# Shaping a minibinder against a BolA domain

The binder covered a patch of a BolA domain-containing protein where a helix lies beside a β-strand. The helix offered an exposed leucine among polar and basic side chains, and the strand offered backbone groups for hydrogen bonding.

Target sequence: MVNSEQIEQAIRASLEPVHVEINDLSGGCGQNFDVLIVSQLFKGKTTLARHRLVNSKLKDILKDIHAFTQKSLTPEEWEARSAAKNGTA

Starting design, a 63-residue minibinder: NNFSFSSESERDEMAAYFMSKKYYEENKDKFSPPPTDDEIVDSIDSKTFEELYEEFEEFMAQQ

Backbone model:
Amino acid sequence: MVNSEQIEQAIRASLEPVHVEINDLSGGCGQNFDVLIVSQLFKGKTTLARHRLVNSKLKDILKDIHAFTQKSLTPEEWEARSAAKNGTA
Amino acid sequence: NNFSFSSESERDEMAAYFMSKKYYEENKDKFSPPPTDDEIVDSIDSKTFEELYEEFEEFMAQQ
Repeated sequence: MVNSEQIEQAIRASLEPVHVEINDLSGGCGQNFDVLIVSQLFKGKTTLARHRLVNSKLKDILKDIHAFTQKSLTPEEWEARSAAKNGTA
Repeated sequence: NNFSFSSESERDEMAAYFMSKKYYEENKDKFSPPPTDDEIVDSIDSKTFEELYEEFEEFMAQQ
């Protein structure tokens, strides 16, 4: 059973994130995850290429997860989106 | 212009279009409001993503 700590450790080991958010969508069962990964490694990469990079780096742990979705941003993109998302609880 | 992309980003845009079109046709109820290709790609789980990317690569090999 994969938990959020294992996913976070895998992300930190391979993707050099400056920020990570992990949502367990299965109510704690550890089967469905949605993650936000902020890393300079995504700079200059298309959305498609970012997905391929993440899937490649996390290949071993992703075998044990039913569903994994991602949003992968550069630090600049995340700072811009963070400034825009105030005002909602 | 076959196989003569001006950059890898053009190939990636074609992949995103191909994969998002296939995924969206079977998953329209997951999306509101109408999404961009990148928004669709972001919604695809890693296993389905790899299957669709393999289909894209097969499509490109036949062009």

All structures and changes in binding described here were computed, and none was confirmed by measurement. Each trial made a pair of replacements in the binder and was compared with the parent, the best design up to that point. The parent stayed the same unless a replacement is said to have been carried forward.

## The target's strand and the helix beside it

Following S9K+D45T, the binder was predicted to bind more strongly, and both replacements were carried forward. Position 9, in the binder's first helix, only grazed target T46 as either serine or lysine. Position 45, in the loop before the third helix, rested against target A67 before and after. The pair made the binder less negative, but the contacts did not explain the gain.

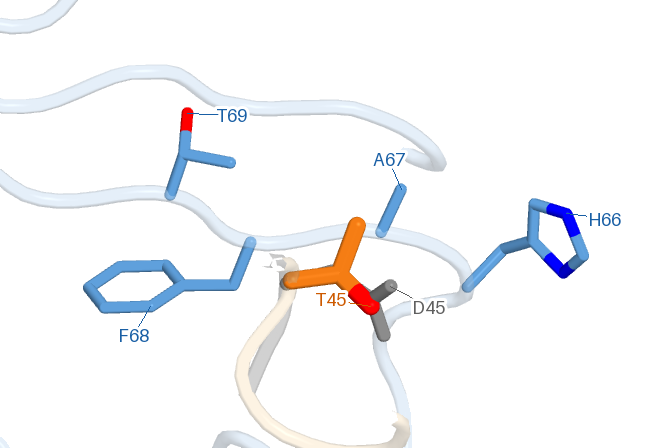
D45T near target H66, A67, F68 and T69, with the old side chain gray, the new one orange and target residues blue. Here and below, any dashes link polar atoms that lie close in one sampled model; the description keeps to bonds found in a majority of the models.

With S46A+E50D, predicted binding deteriorated. In the binder's third helix, A46 kept the serine's packing and backbone hydrogen bond with target F68, and D50 still hydrogen-bonded to target N55. Farther away, binder D38 lost a hydrogen bond to target T47. Smaller side chains may have shifted how the binder sat, even though their own contacts survived.

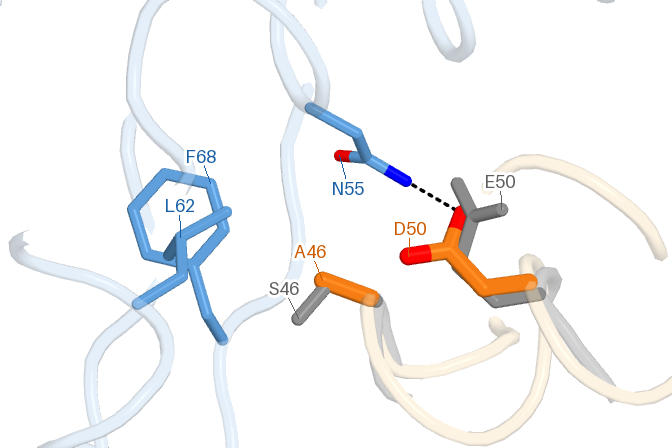
S46A+E50D with target N55, L62 and F68.

The next trial, E50R+Y53F, gave a far looser predicted binder, with no reliable placement on the target. Binder E50 had hydrogen-bonded to target N55, while binder Y53 had lain against target L48 and R52 and hydrogen-bonded to the arginine. Phenylalanine lacks the tyrosine hydroxyl, and R50 brought positive charge toward an already basic helix. Either could have been responsible.

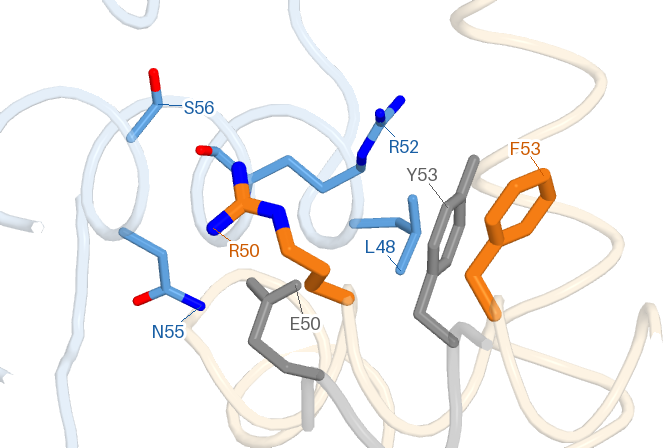
E50R+Y53F laid onto the parent's pose, with target L48, R52, N55 and S56.

## Around target T46, T47 and L48

After K9L+D12L, the binder was expected to bind far more weakly, and its position became uncertain. Binder K9 had hardly touched the target, but D12, in the same helix, had hydrogen-bonded to target T46 and nestled against T46 and L48. Leucine is about the size of aspartate but cannot accept that bond, making position 12 the likelier source of the loss.

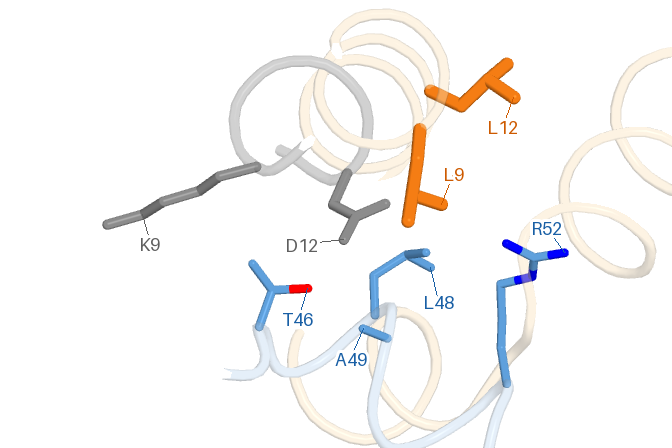
K9L+D12L superimposed on the parent's pose, with target T46, L48, A49 and R52.

For A15K+S43E, computed binding fell sharply, leaving no dependable model of the complex. Binder A15, in the first helix, had sat against target L48, and S43, in the second, had just brushed target T69. A long, charged lysine plausibly suited the leucine's nonpolar surface poorly, although the new glutamate could also have contributed.

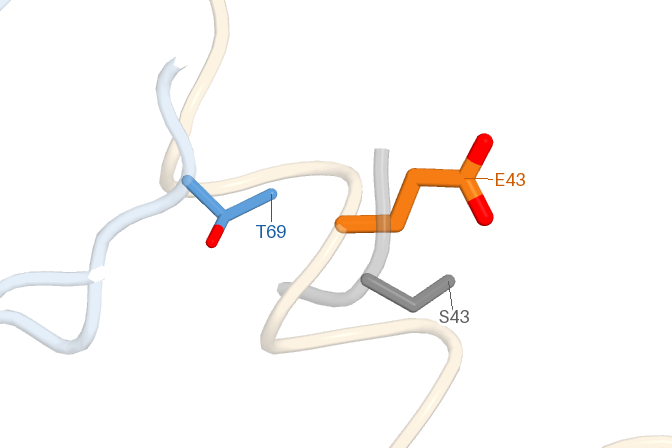
S43E laid onto the parent's pose, with target T69.

The replacements K47Y+F49Y made a much looser binder in the prediction, again without a settled pose. In the binder's third helix, K47 had hydrogen-bonded to the backbone of target I65, and F49 had packed against target L48, H51 and R52. Tyrosine at 47 could not reproduce the lysine's flexible reach, and at 49 it may have pushed a hydroxyl into a snug site.

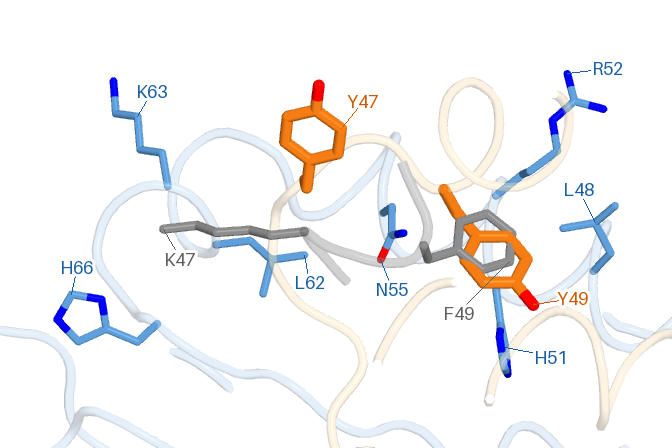
K47Y+F49Y with target L48, H51, R52, N55, L62, K63 and H66.

Following D38M+Y53Q, predicted binding was far weaker, and the binder could not be placed with confidence. D38, in its second helix, had touched and hydrogen-bonded to target T47, and methionine is a poor partner for a hydroxyl. Glutamine at binder position 53 could still form hydrogen bonds, but lacked the ring that had covered target L48 and R52.

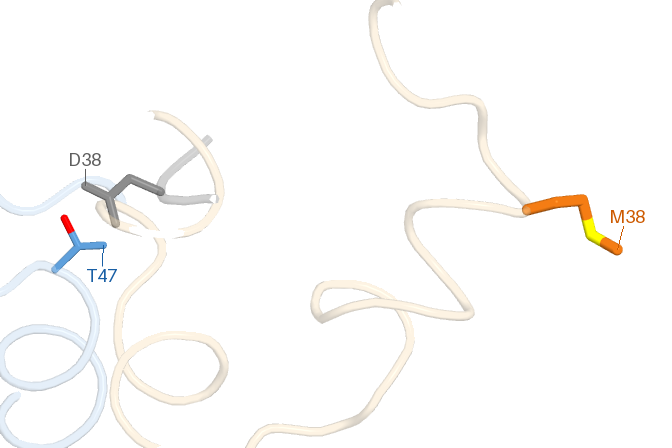
D38M overlaid on the parent's pose, with target T47.

With A15M+D38Y, modelled binding deteriorated greatly. Binder M15 still met target L48, and Y38 touched target T47 without the aspartate's hydrogen bond. The surroundings rearranged: binder A16 and V41 gained contact with L48, V41 left T47, and binder S46 formed a hydrogen bond to target N55. Binder Y53 lost both its packing on L48 and its hydrogen bond to target R52. The bulkier side chains seemed to displace the binder, and the new contacts did not compensate.

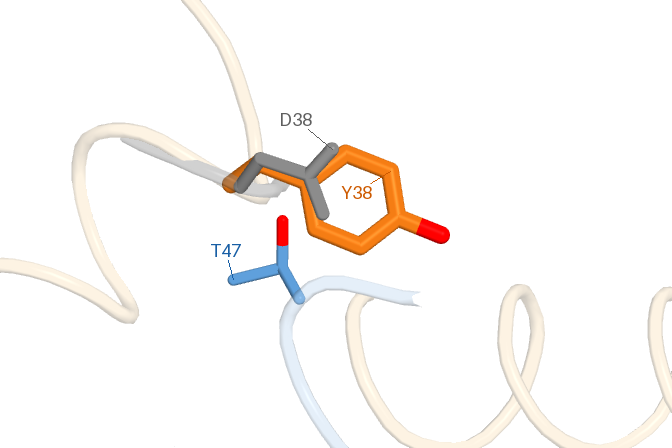
D38Y beside target T47.

The variant carrying D38N+Y53W was a far looser predicted binder, with no trustworthy pose. Both replacements looked conservative. However, asparagine removed the binder's charge next to target T47, and tryptophan put a larger ring with different hydrogen-bonding geometry where tyrosine had met target L48 and R52. Their effects could not be separated.

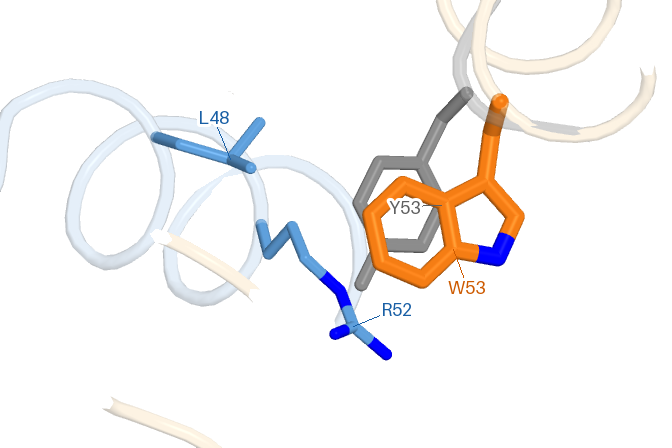
Y53W with target L48 and R52.

After D12M+D42A, the binder was predicted to bind much more weakly and had no well-defined position. Methionine gave up the aspartate that had hydrogen-bonded to target T46. Alanine, in the binder's second helix, removed the carboxylate that had hydrogen-bonded to target H51 and formed a salt bridge with target K71. Losing polar anchors on separate helices probably outweighed any added nonpolar contact.

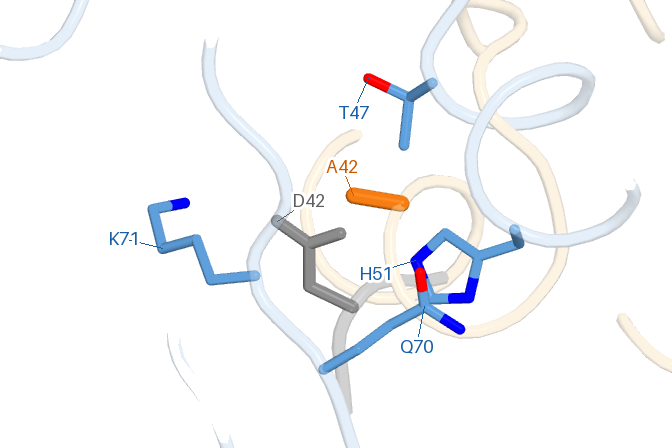
D42A laid onto the parent's pose, with target T47, H51, Q70 and K71.

## The binder's central loop and its neighbors

For D38L+I44Q, expected binding dropped steeply, and no convincing complex emerged. Leucine could not hydrogen-bond to target T47 as binder D38 had. I44, in the binder's loop, had only skimmed target F68 and T69, so a polar glutamine there may have mattered more to the binder's own packing than to the interface.

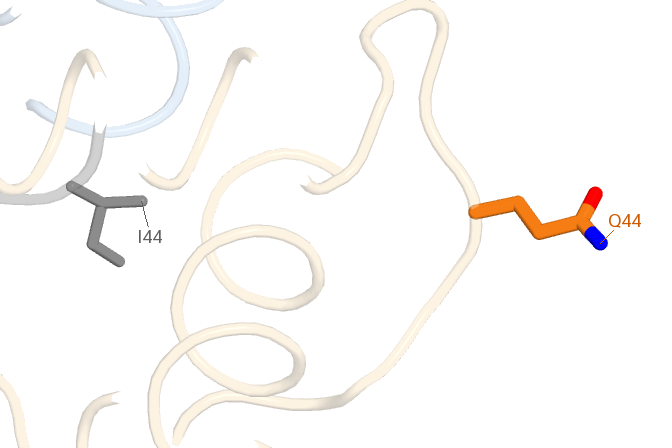
I44Q overlaid on the parent's pose, with no target residue near enough to draw.

The pair Y17S+I44M produced a tighter predicted binder and was carried forward. Position 17, in the binder's first helix, had no lasting contact with the target before or after. M44 stayed nonpolar and skimmed target F68 and T69 just as isoleucine had. The contacts offered no explanation, though a change within the binder's fold was possible.

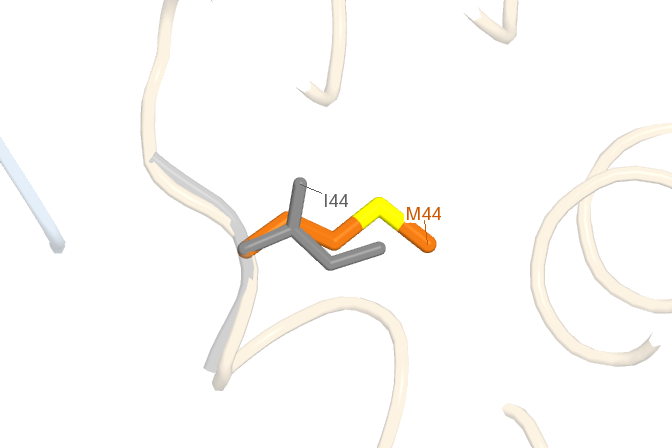
I44M, with no target residue close enough to be shown.

Following D42S+K47Q, the binder was computed to bind more weakly. Binder S42 merely brushed target T47, H51 and Q70, without the aspartate's hydrogen bond to H51 or salt bridge to target K71. Binder Q47 grazed target H66 and lost the lysine's bond to the I65 backbone. Both side chains remained polar, which suggested that reach and charge mattered beyond polarity alone.

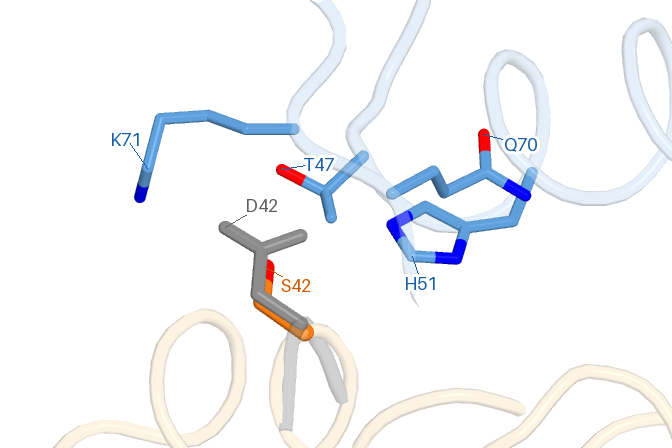
D42S with target T47, H51, Q70 and K71.

With M44S+F49N, predicted binding deteriorated severely, and the pose became unreliable. Serine shortened a binder loop residue that had made little target contact. Asparagine removed the aromatic ring seated against target L48, H51 and R52. That lost surface was the more obvious explanation, but the loop might also have suffered.

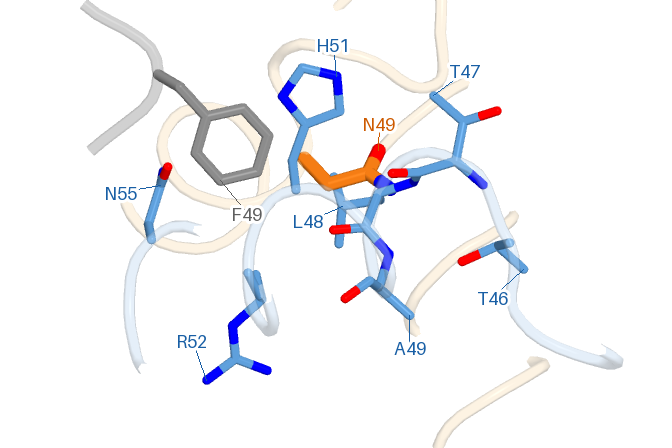
F49N superimposed on the parent's pose, with target T46, T47, L48, A49, H51, R52 and N55.

The trial of M44K+Y53E yielded a far looser predicted binder that could not be reliably positioned. Lysine put a charge into the binder's nonpolar loop position near target F68 and T69. Glutamate might in principle have paired with target R52, but it could not cover that residue and L48 as the tyrosine ring had.

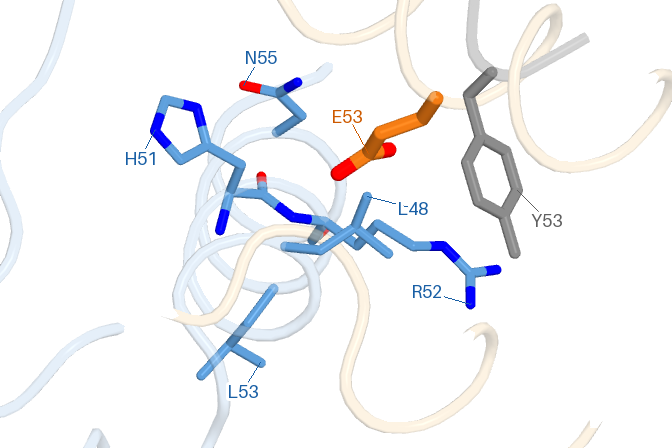
Y53E laid onto the parent's pose, with target L48, H51, R52, L53 and N55.

After M44R+K47L, the binder was expected to bind far more weakly, with its placement again unresolved. Arginine, like lysine, made binder position 44 charged. Leucine at 47 had no side-chain donor for the backbone of target I65, so the pair may have disturbed both the loop and a nearby anchor.

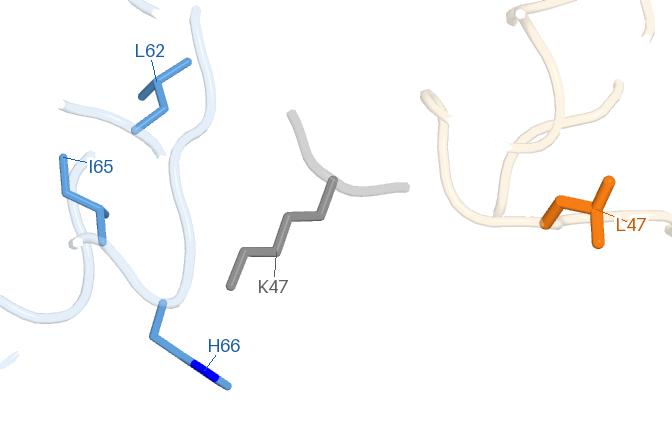
K47L overlaid on the parent's pose, with target L62, I65 and H66.

For T45E+Y53D, modelled binding declined greatly. Binder E45 still leaned on target A67. Binder D53 formed a salt bridge with target R52 in place of the tyrosine's packing and hydrogen bond, and binder D12 and E57 also paired with that arginine. Salt bridges at an exposed surface must compete with water, and these apparently did not make up for the missing ring, although E45 may have shared the cost.

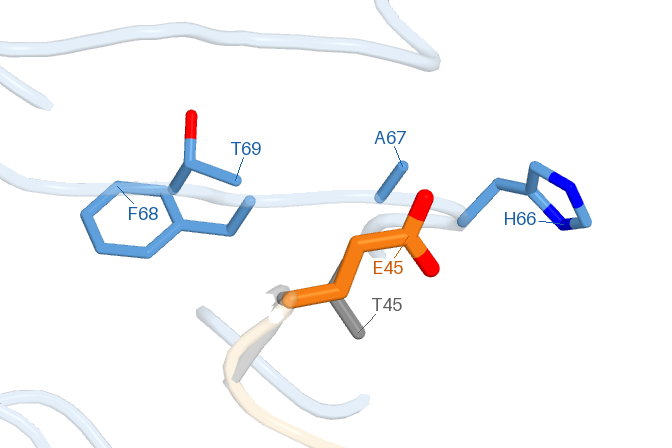
T45E with target H66, A67, F68 and T69.

## The binder's first helix and loops

The replacements M14F+P33G gave a tighter binder in the prediction, and both were carried forward. Neither position 14, in the binder's first helix, nor 33, in a loop, held a steady target contact before or after. Binder A15 even lost its contact with target L48. The interface did not account for the gain, which might have come from altered internal packing or loop flexibility.

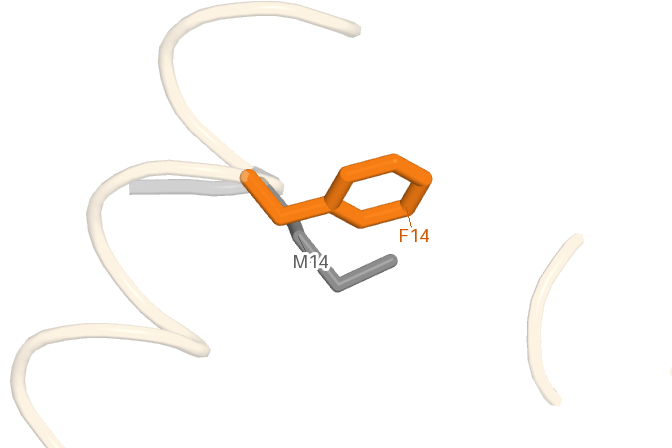
M14F, with no target residue within drawing range.

Following D12E+T45D, the binder was predicted to bind about as strongly as the parent, which was retained. Binder E12 preserved the hydrogen bond to target T46 and the packing on T46 and L48, suggesting that a longer acid could do the same job. Binder D45 still touched target A67. Restoring this starting residue brought no evident net cost, which cautioned against crediting the first trial's gain to threonine alone.

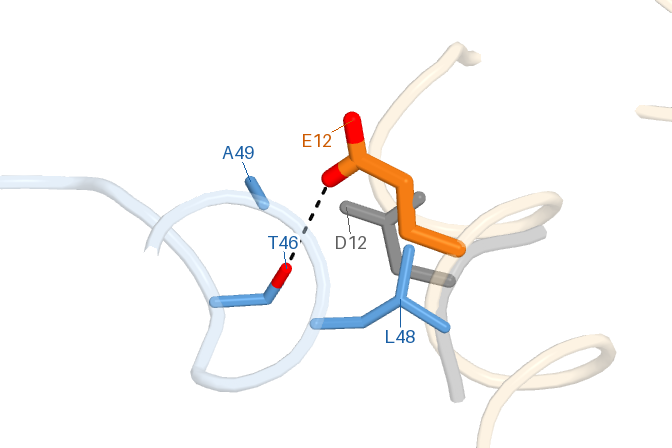
D12E with target T46, L48 and A49.

## What this target wants from a binder

The best design carried S9K+M14F+Y17S+P33G+I44M+D45T. It had a confidently modelled interface and was predicted to bind far more strongly than the starting design.

Final design: NNFSFSSEKERDEFAASFMSKKYYEENKDKFSGPPTDDEIVDSMTSKTFEELYEEFEEFMAQQ

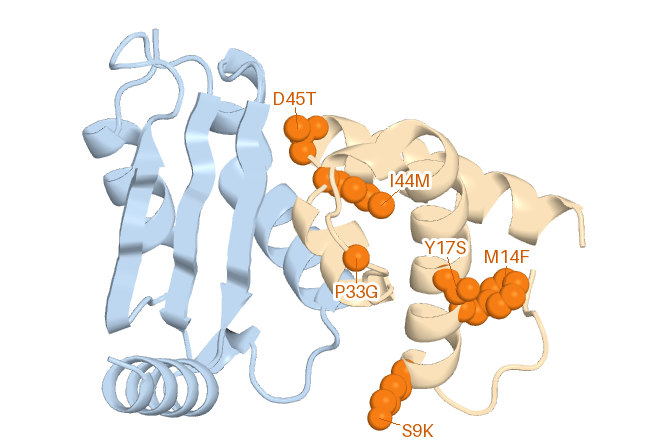
The whole final complex, with the target pale blue, the binder pale orange and side chains that differ from the start as orange spheres.

Because replacements came in pairs, each position's preference remained an inference. The predictions favored keeping binder F49 against target L48, H51 and R52, and Y53 against L48 and R52. Every variant that altered either ring fared far worse, even with another aromatic residue.

Around these rings, they favored an acid at binder position 12 for target T46, D38 beside target T47, and D42 for target H51 and K71. They also favored binder K47 reaching the backbone of target I65, E50 meeting target N55, and S46 pairing through its backbone with target F68. Binder V41 supplied nonpolar contact with target T47 and H51. Position 15 did best left small, and position 44 as a nonpolar residue, while position 45 tolerated threonine or aspartate.

The predictions disfavored exchanging polar anchors for hydrophobic side chains, adding bulk beside target T47 and L48, and trading an aromatic ring for salt bridges. The predicted gains all came from replacements at the rim of the interface or away from it, with the main anchors left in place.